Editing a minibinder against a Chloroherpeton thalassium Nmd3 domain protein

The target is an Nmd3 N-terminal domain-containing protein from Chloroherpeton thalassium, possibly a single domain of it, and the binder is a 68-residue minibinder.

Target sequence: MAMVKCSSKRKSQRLSQSSVQSRYDQFSWPEATFCPTCGALYLNGRWTWQKRDSHQHQSQCPACQRTQENQPAGQIELRGKFLKVHHHEIINLILTTEETEKAAHPLERIMSISDQDDTVVIRTTGIHMACRIGKALSRSYKGDYDFQYGDHEQFILVSWKREL

Starting design: QESFDEVVARFLRSGRMSNAELARATRELAGRQVPEGREPSIAKESMVYYQLFYAYKRAKREARERAQ

Modelled complex:
Amino acid sequence: MAMVKCSSKRKSQRLSQSSVQSRYDQFSWPEATFCPTCGALYLNGRWTWQKRDSHQHQSQCPACQRTQENQPAGQIELRGKFLKVHHHEIINLILTTEETEKAAHPLERIMSISDQDDTVVIRTTGIHMACRIGKALSRSYKGDYDFQYGDHEQFILVSWKREL
Amino acid sequence: QESFDEVVARFLRSGRMSNAELARATRELAGRQVPEGREPSIAKESMVYYQLFYAYKRAKREARERAQ
Repeated sequence: MAMVKCSSKRKSQRLSQSSVQSRYDQFSWPEATFCPTCGALYLNGRWTWQKRDSHQHQSQCPACQRTQENQPAGQIELRGKFLKVHHHEIINLILTTEETEKAAHPLERIMSISDQDDTVVIRTTGIHMACRIGKALSRSYKGDYDFQYGDHEQFILVSWKREL
Repeated sequence: QESFDEVVARFLRSGRMSNAELARATRELAGRQVPEGREPSIAKESMVYYQLFYAYKRAKREARERAQ
């Protein structure tokens, strides 16, 4: 399945290149390699949620590595009074978006949700997760939506803001 | 007062997890994780919501798999 790319409709300037991204560029593992942290299994060239009774190889998958090392591939910044009033509806949309994307693409996950002053910051292990969440927010709740890729498209910063 | 695990068990018994019930349980559990007299932040509530959401989904999937 081809990964979904962010729309260029509201595209902003590119971000600076991050040299940290190169540590996560491994592209193959032995067949049936099992991630002991999350349970993902590498089959036919991709990580999956399929199950097996035994595992010949173990290696932490890139998503778990990024999470452990706090090295996100994407960041989403949510602002505005609408968020403060409707935050449970908004988090539900974010989680259902993640559930769908993670089922099809196991390396795309939310790593953390934190506060930074008046901004809620969500970090993701994959670029497409951040893009999908930003698009879902814009589509469902409108507001001001922007995104910026880092150099070589190895990182994305997504922004969404809505006042009441 | 329900624990995190008791909330998940209750959702499993009812066979559903409505947004309103999840939000209510989230406010209760997140409130216990902050000092008295303070409200949990949006991020704190969001993380508790996240944890309940996936704990229920995981438990429901595991129960279905055991039935097979």

Every structure and outcome here is a computed prediction, and none has been checked by experiment.

The starting design leans mainly on its helix 3. One end, around binder Ile42 and Ala43, meets the target's strands at Ile113, Asp115 and Val120. The rest follows a helical target surface from His87 through Ile91 and Leu95 to Glu98 and Glu99. Binder helix 2 adds contacts with target His88 and Asn92. Each round edits the reference, meaning the best design so far, and is compared with it. Edits stay only when they yield a new reference.

Round 1. A43I + E45R gives a large predicted loss. In the reference, binder Ala43 rests against target Ile113, Ser114 and Asp115, while binder Glu45 hydrogen-bonds to target His87 and His88. The variant cannot be placed with confidence. A branched isoleucine may crowd the strand, and arginine replaces a hydrogen-bond acceptor with a positively charged donor, but either edit could be responsible.

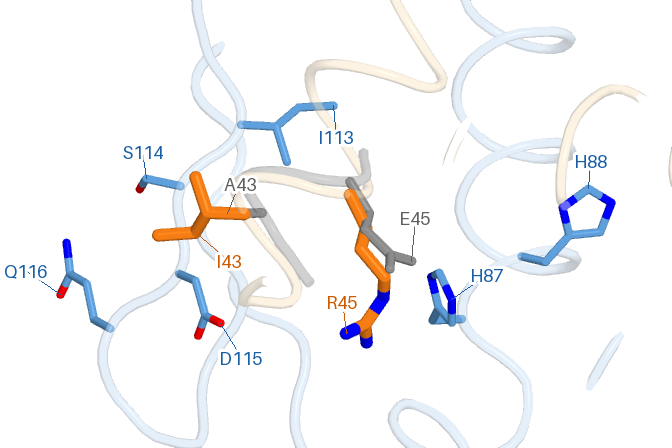
A43I + E45R near target His87, His88 and Ile113 to Gln116, with old side chains in gray, new ones in orange and target residues in blue. Here and below, any dashes link polar atoms that lie close in one sampled model; the text goes by what most predictions agree on, which may be fewer bonds.

Round 2. A23R + Y49R produces a predicted loss. On helix 2, Arg23 keeps alanine's contact with target His88 and adds a hydrogen bond to it. On helix 3, Tyr49 lies across target His88, Ile91, Asn92 and Leu95 and hydrogen-bonds to Asn92, whereas Arg49 retains only Leu95. Binder Tyr50 gains contact with target Glu98, but the hydrogen bonds from binder Asn19 to target Asn92 and binder Glu45 to target His87 disappear. Losing the broad aromatic ring is the likeliest cost.

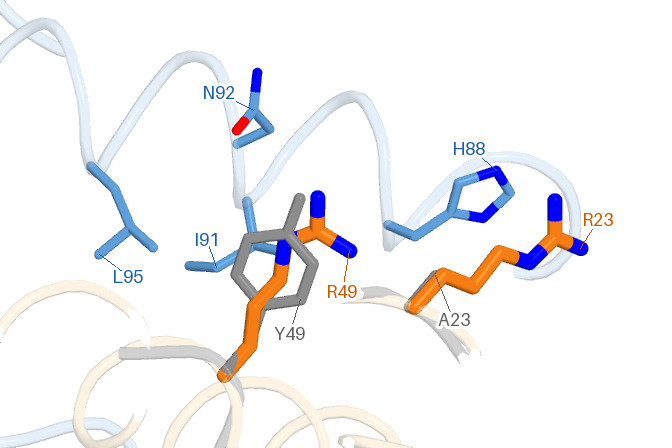
A23R + Y49R with target His88, Ile91, Asn92 and Leu95.

Round 3. I42T alone brings a large predicted loss. Binder Ile42, at the start of helix 3, nestles among target Lys84, His87 and Val120, and with threonine no dependable binding arrangement emerges. Threonine is branched like isoleucine but smaller and polar, which suggests that this site needs nonpolar bulk.

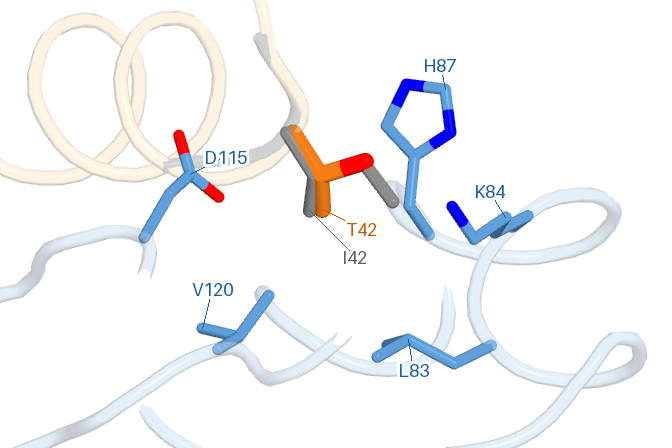
I42T with target Leu83, Lys84, His87, Asp115 and Val120.

Round 4. With E45D, the predicted loss is large. The binder's position on the target becomes uncertain, although the negative charge is preserved. Aspartate is one methylene shorter than glutamate, so it may not reach target His87 and His88 as Glu45 does. It is also less favorable within a helix.

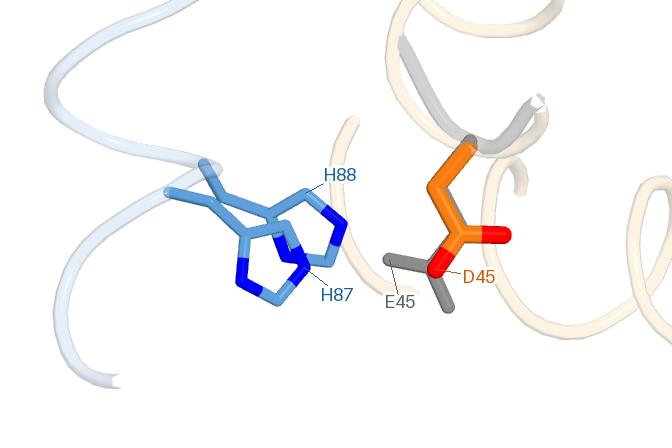
E45D beside target His87 and His88, with the variant laid onto the reference pose.

Round 5. T26I + Y54A leads to a large predicted loss. Binder Thr26 only grazes target His88, but binder Tyr54 hydrogen-bonds to target Glu98 and lies against Glu98 and Lys102. The variant has no reliable pose. Alanine offers neither ring nor hydroxyl, making it the more obvious suspect, though the isoleucine may contribute.

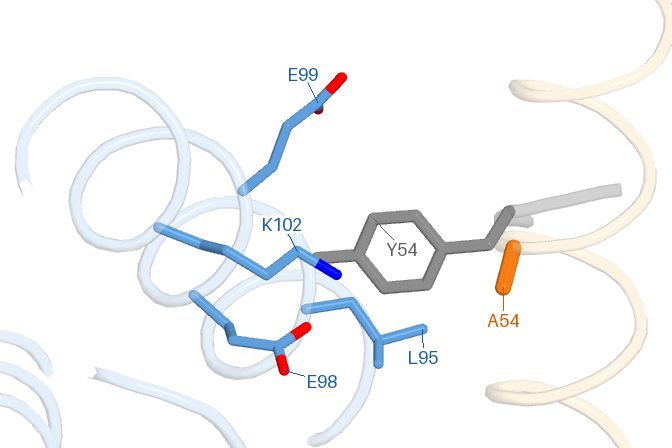
Y54A with target Leu95, Glu98, Glu99 and Lys102.

Round 6. A large predicted loss follows S46E + Y49Q. Binder Ser46 sits against target Ile91 and Ile113, next to the patch that Tyr49 covers, and the variant's placement is unresolved. Glutamate would push a larger, charged group toward those isoleucines, while glutamine would remove the neighboring ring. Both are plausible costs.

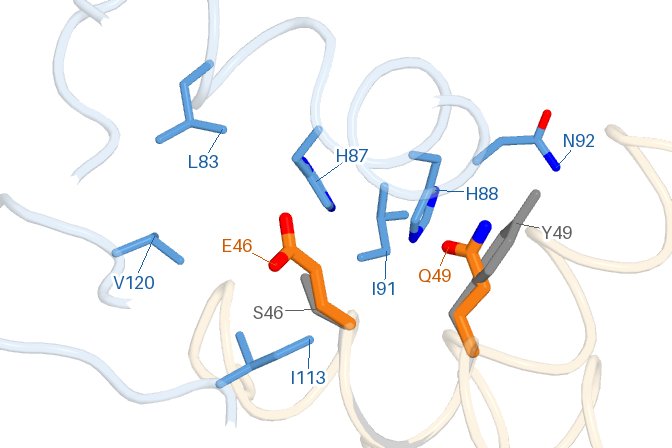
S46E + Y49Q laid onto the reference pose, near target His87, His88, Ile91, Asn92 and Ile113.

Round 7. A23R + F53R comes out as a large predicted loss. Binder Phe53 covers target Leu95, Thr96 and Glu99, and the variant finds no convincing fit. Since the complex still forms in the model with Arg23 in round 2, suspicion falls on position 53. Arginine could in principle pair with Glu99, but it is probably a poor cover for Leu95.

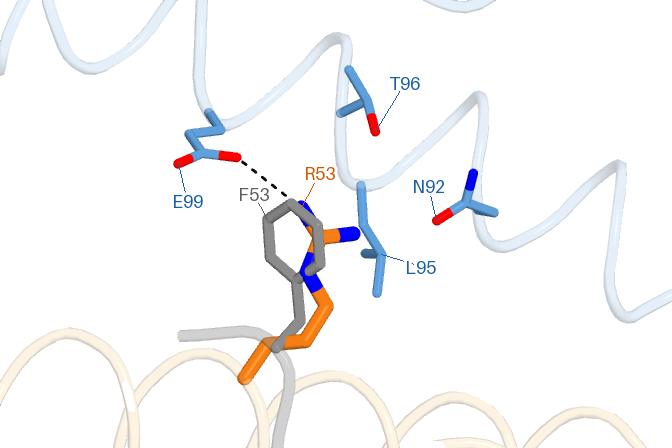
F53R with target Asn92, Leu95, Thr96 and Glu99.

Round 8. For A23R + I42A, the result is a large predicted loss. No trustworthy contacts can be read from the variant. Alanine would leave empty much of the space that binder Ile42 fills beside target Lys84, His87 and Val120. That agrees with round 3, although the accompanying arginine prevents a clean attribution.

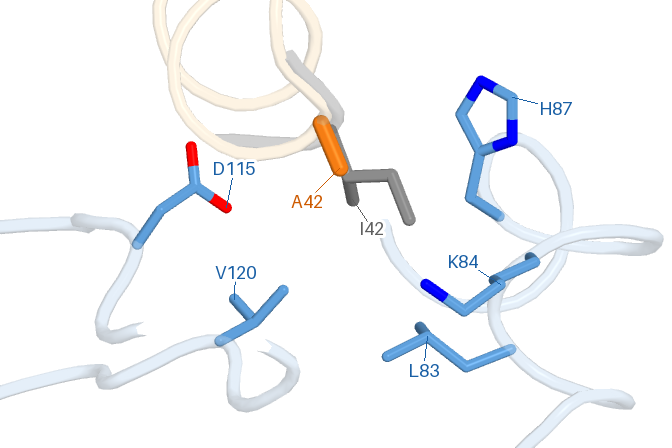
I42A laid onto the reference pose, among target Leu83, Lys84, His87, Asp115 and Val120.

Round 9. A23S gives a large predicted gain. Binder Ser23 still touches target His88, as alanine does, and now hydrogen-bonds to it. A hydroxyl suits histidine because it can donate or accept a hydrogen bond while adding little bulk. Arg23 also bonds to His88 in round 2, so serine's compactness may matter, though that comparison is clouded by a second edit. A23S enters the reference.

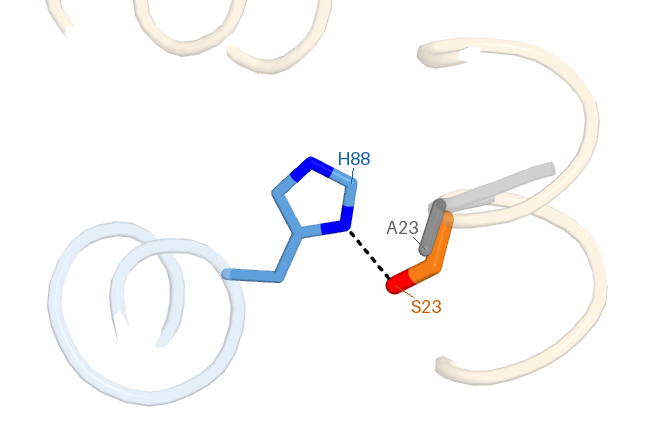
A23S beside target His88.

Round 10. S23N + F53L results in a large predicted loss. The edits replace the binder's new hydroxyl at target His88 and its ring over target Leu95, and the model no longer settles on a pose. Asparagine can hydrogen-bond, but with different geometry, and leucine is nonpolar but lacks a flat face. Their effects cannot be separated.

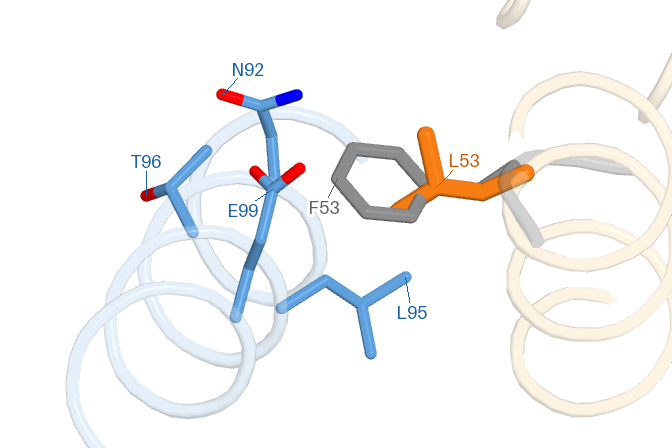
F53L laid onto the reference pose, with target Asn92, Leu95, Thr96 and Glu99.

Round 11. A43S + S46N registers a large predicted loss. In the current reference, binder Ala43 is close enough to the target strand for its backbone to hydrogen-bond to Asp115, and binder Ser46 abuts target Ile91 and Ile113. The variant's docking is uncertain. Both replacements are slightly larger and add polar bulk, which this close approach may not accommodate.

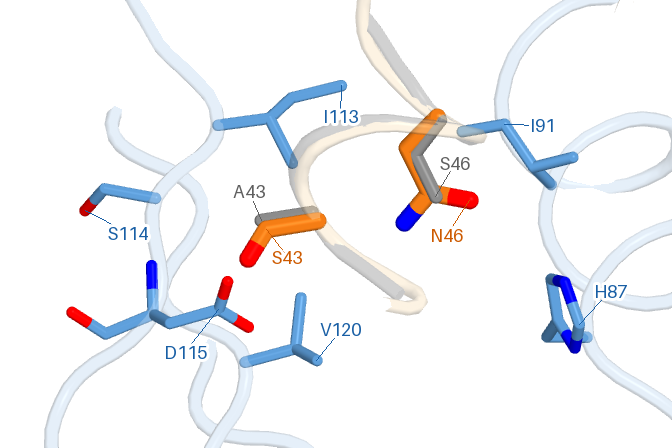
A43S + S46N laid onto the reference pose, near target His87, Ile91, Ile113 to Asp115 and Val120.

Round 12. The outcome of Y50F + E65D is a large predicted loss. Binder Phe50 touches target Leu95 and Ile110 just as Tyr50 does, and binder position 65 makes no lasting contact with either side chain. The contacts do not explain this result. The missing hydroxyl could matter, as could aspartate weakening helix 3.

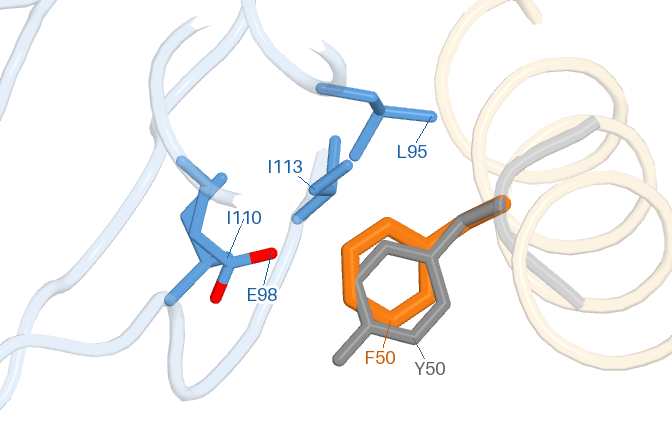
Y50F with target Leu95, Glu98, Ile110 and Ile113.

Round 13. S41T leaves the prediction essentially unchanged. In the loop before helix 3, binder Thr41 preserves serine's hydrogen bond to target Asp115 and also packs against that residue. The shared hydroxyl appears to be the useful feature, with the extra methyl merely tolerated. The reference keeps serine.

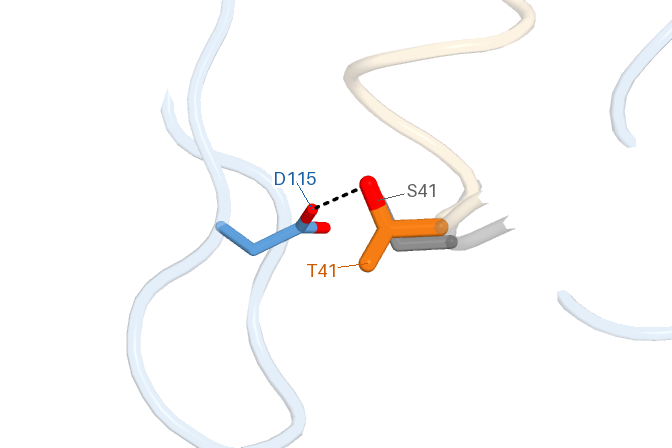
S41T beside target Asp115.

Round 14. N19D + S23R incurs a large predicted loss. On helix 2, binder Asn19 hydrogen-bonds to target Asn92 and binder Ser23 to target His88, but the variant has no well-defined placement. Aspartate gives up the amide's ability to donate a hydrogen bond, and arginine displaces the serine favored in round 9. Either could account for the loss.

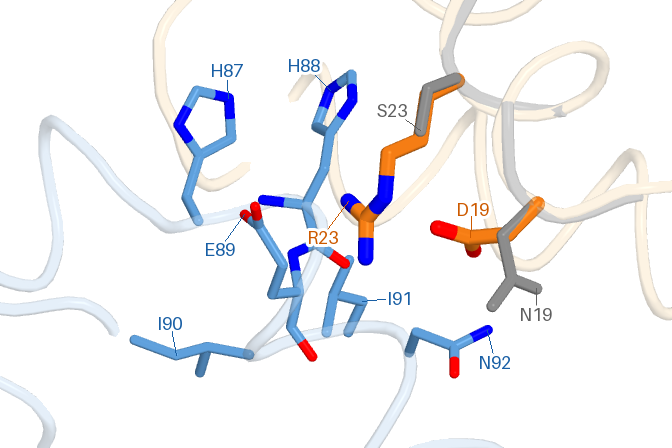
N19D + S23R laid onto the reference pose, along target His87 to Asn92.

Round 15. From I42L + A43Q comes a large predicted loss. Binder Ile42 here contacts target Leu83 as well as Lys84, His87 and Val120, with binder Ala43 tight against the strand. The variant cannot be positioned reliably. Leucine keeps the nonpolar volume but changes its shape, while glutamine is far bigger than alanine. Crowding at position 43 would fit rounds 1 and 11, though none of these isolates it.

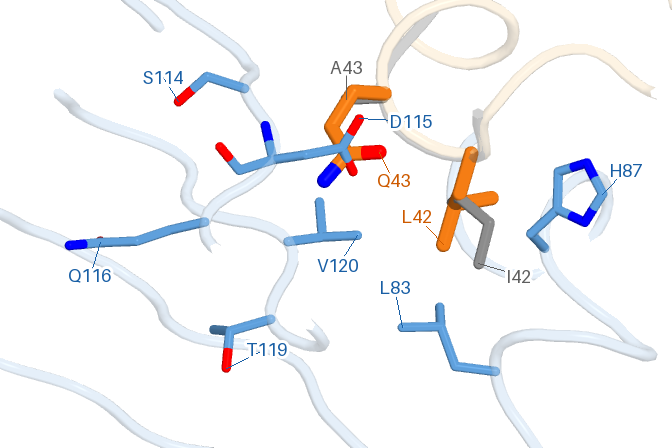
I42L + A43Q laid onto the reference pose, with target Leu83, His87, Ser114 to Gln116 and Val120.

Round 16. Y50F + F53R shows a large predicted loss. Binder Tyr50 and Phe53 both rest on target Leu95, and with both changed the predicted complex is unreliable. Each edit has already appeared in a losing pair. Removing the ring at position 53 is a reasonable explanation, but Phe50 may share the blame.

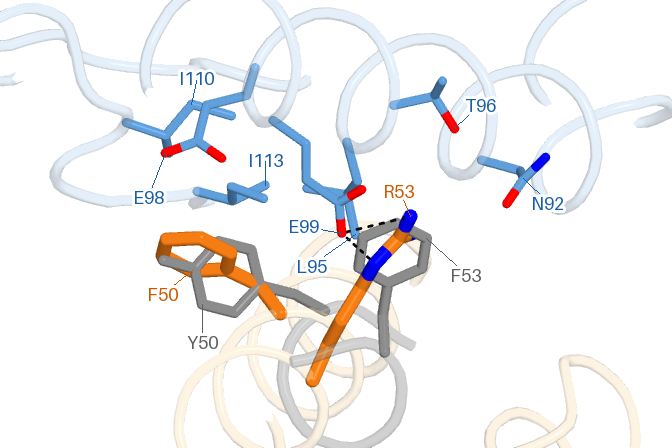
Y50F + F53R around target Leu95, Thr96, Glu98, Glu99 and Ile110.

Round 17. Q33L + I42M yields a predicted gain. Binder position 33 has no persistent target contact before or after. Binder Met42 keeps isoleucine's contacts with target Leu83, Lys84, His87 and Val120, and its backbone now hydrogen-bonds to His87, as does the binder's Ser46. A flexible, unbranched side chain may fill the site while letting helix 3 seat better, though Leu33 could help by stabilizing helix 2. Both edits are carried forward.

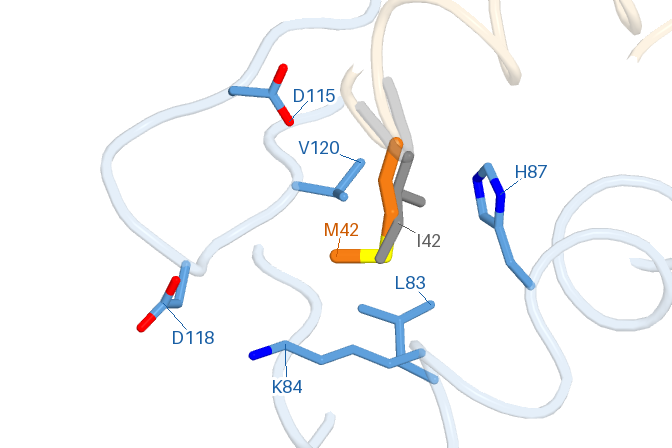
I42M with target Leu83, Lys84, His87, Asp115, Asp118 and Val120.

Round 18. L22Q + Y50R brings a predicted gain. Binder position 22 remains without regular target contact. Binder Arg50 keeps tyrosine's packing on target Leu95 and Ile110, and adds a salt bridge to Glu98 and a hydrogen bond to the Ile110 backbone. Its hydrocarbon stem suits the nonpolar residues while its charged tip reaches polar partners, apparently outweighing the nearby positive charge of target Lys102. Gln22 may also contribute, and both edits are kept.

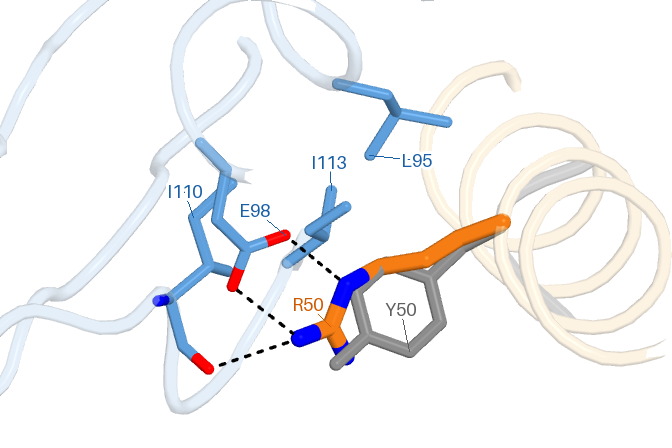
Y50R with target Leu95, Glu98, Ile110 and Ile113.

The round 18 design is the best overall. It carries L22Q + A23S + Q33L + I42M + Y50R, has a confidently modelled interface, and represents a large predicted gain over the start.

Final design: QESFDEVVARFLRSGRMSNAEQSRATRELAGRLVPEGREPSMAKESMVYRQLFYAYKRAKREARERAQ

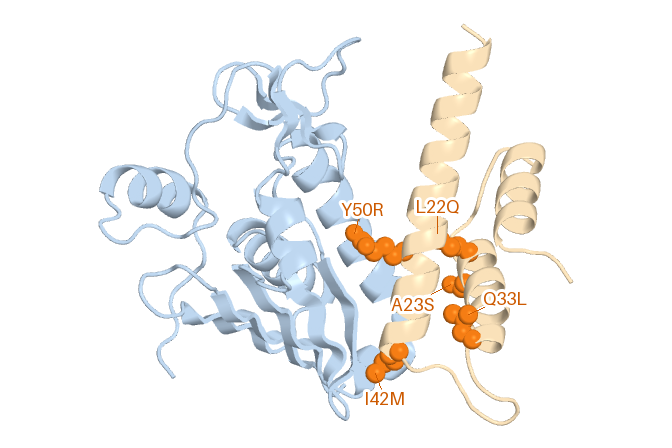
The whole final complex, with the target in pale blue, the binder in pale orange and side chains that differ from the start as orange spheres.

The predictions favor a binder whose helix 3 carries most of the interface. Position 42 suits a substantial nonpolar side chain against target Leu83 and Val120, with methionine in the best design. Binder Ala43 and Ser46 appear best left small, and aromatic Tyr49 and Phe53 cover the surface around target Leu95. These preferences rest largely on paired edits.

Around that core, the predictions favor polar groups of the right reach: binder Ser23 and Glu45 for target His88, serine or threonine at position 41 for target Asp115, binder Arg50 and Tyr54 for target Glu98, and the unedited binder Lys57 for target Glu99. The clearest changes to avoid are threonine at position 42 and aspartate at 45. More tentatively, the predictions argue against enlarging positions 43 and 46, removing the rings at 49, 53 and 54, or placing phenylalanine at 50.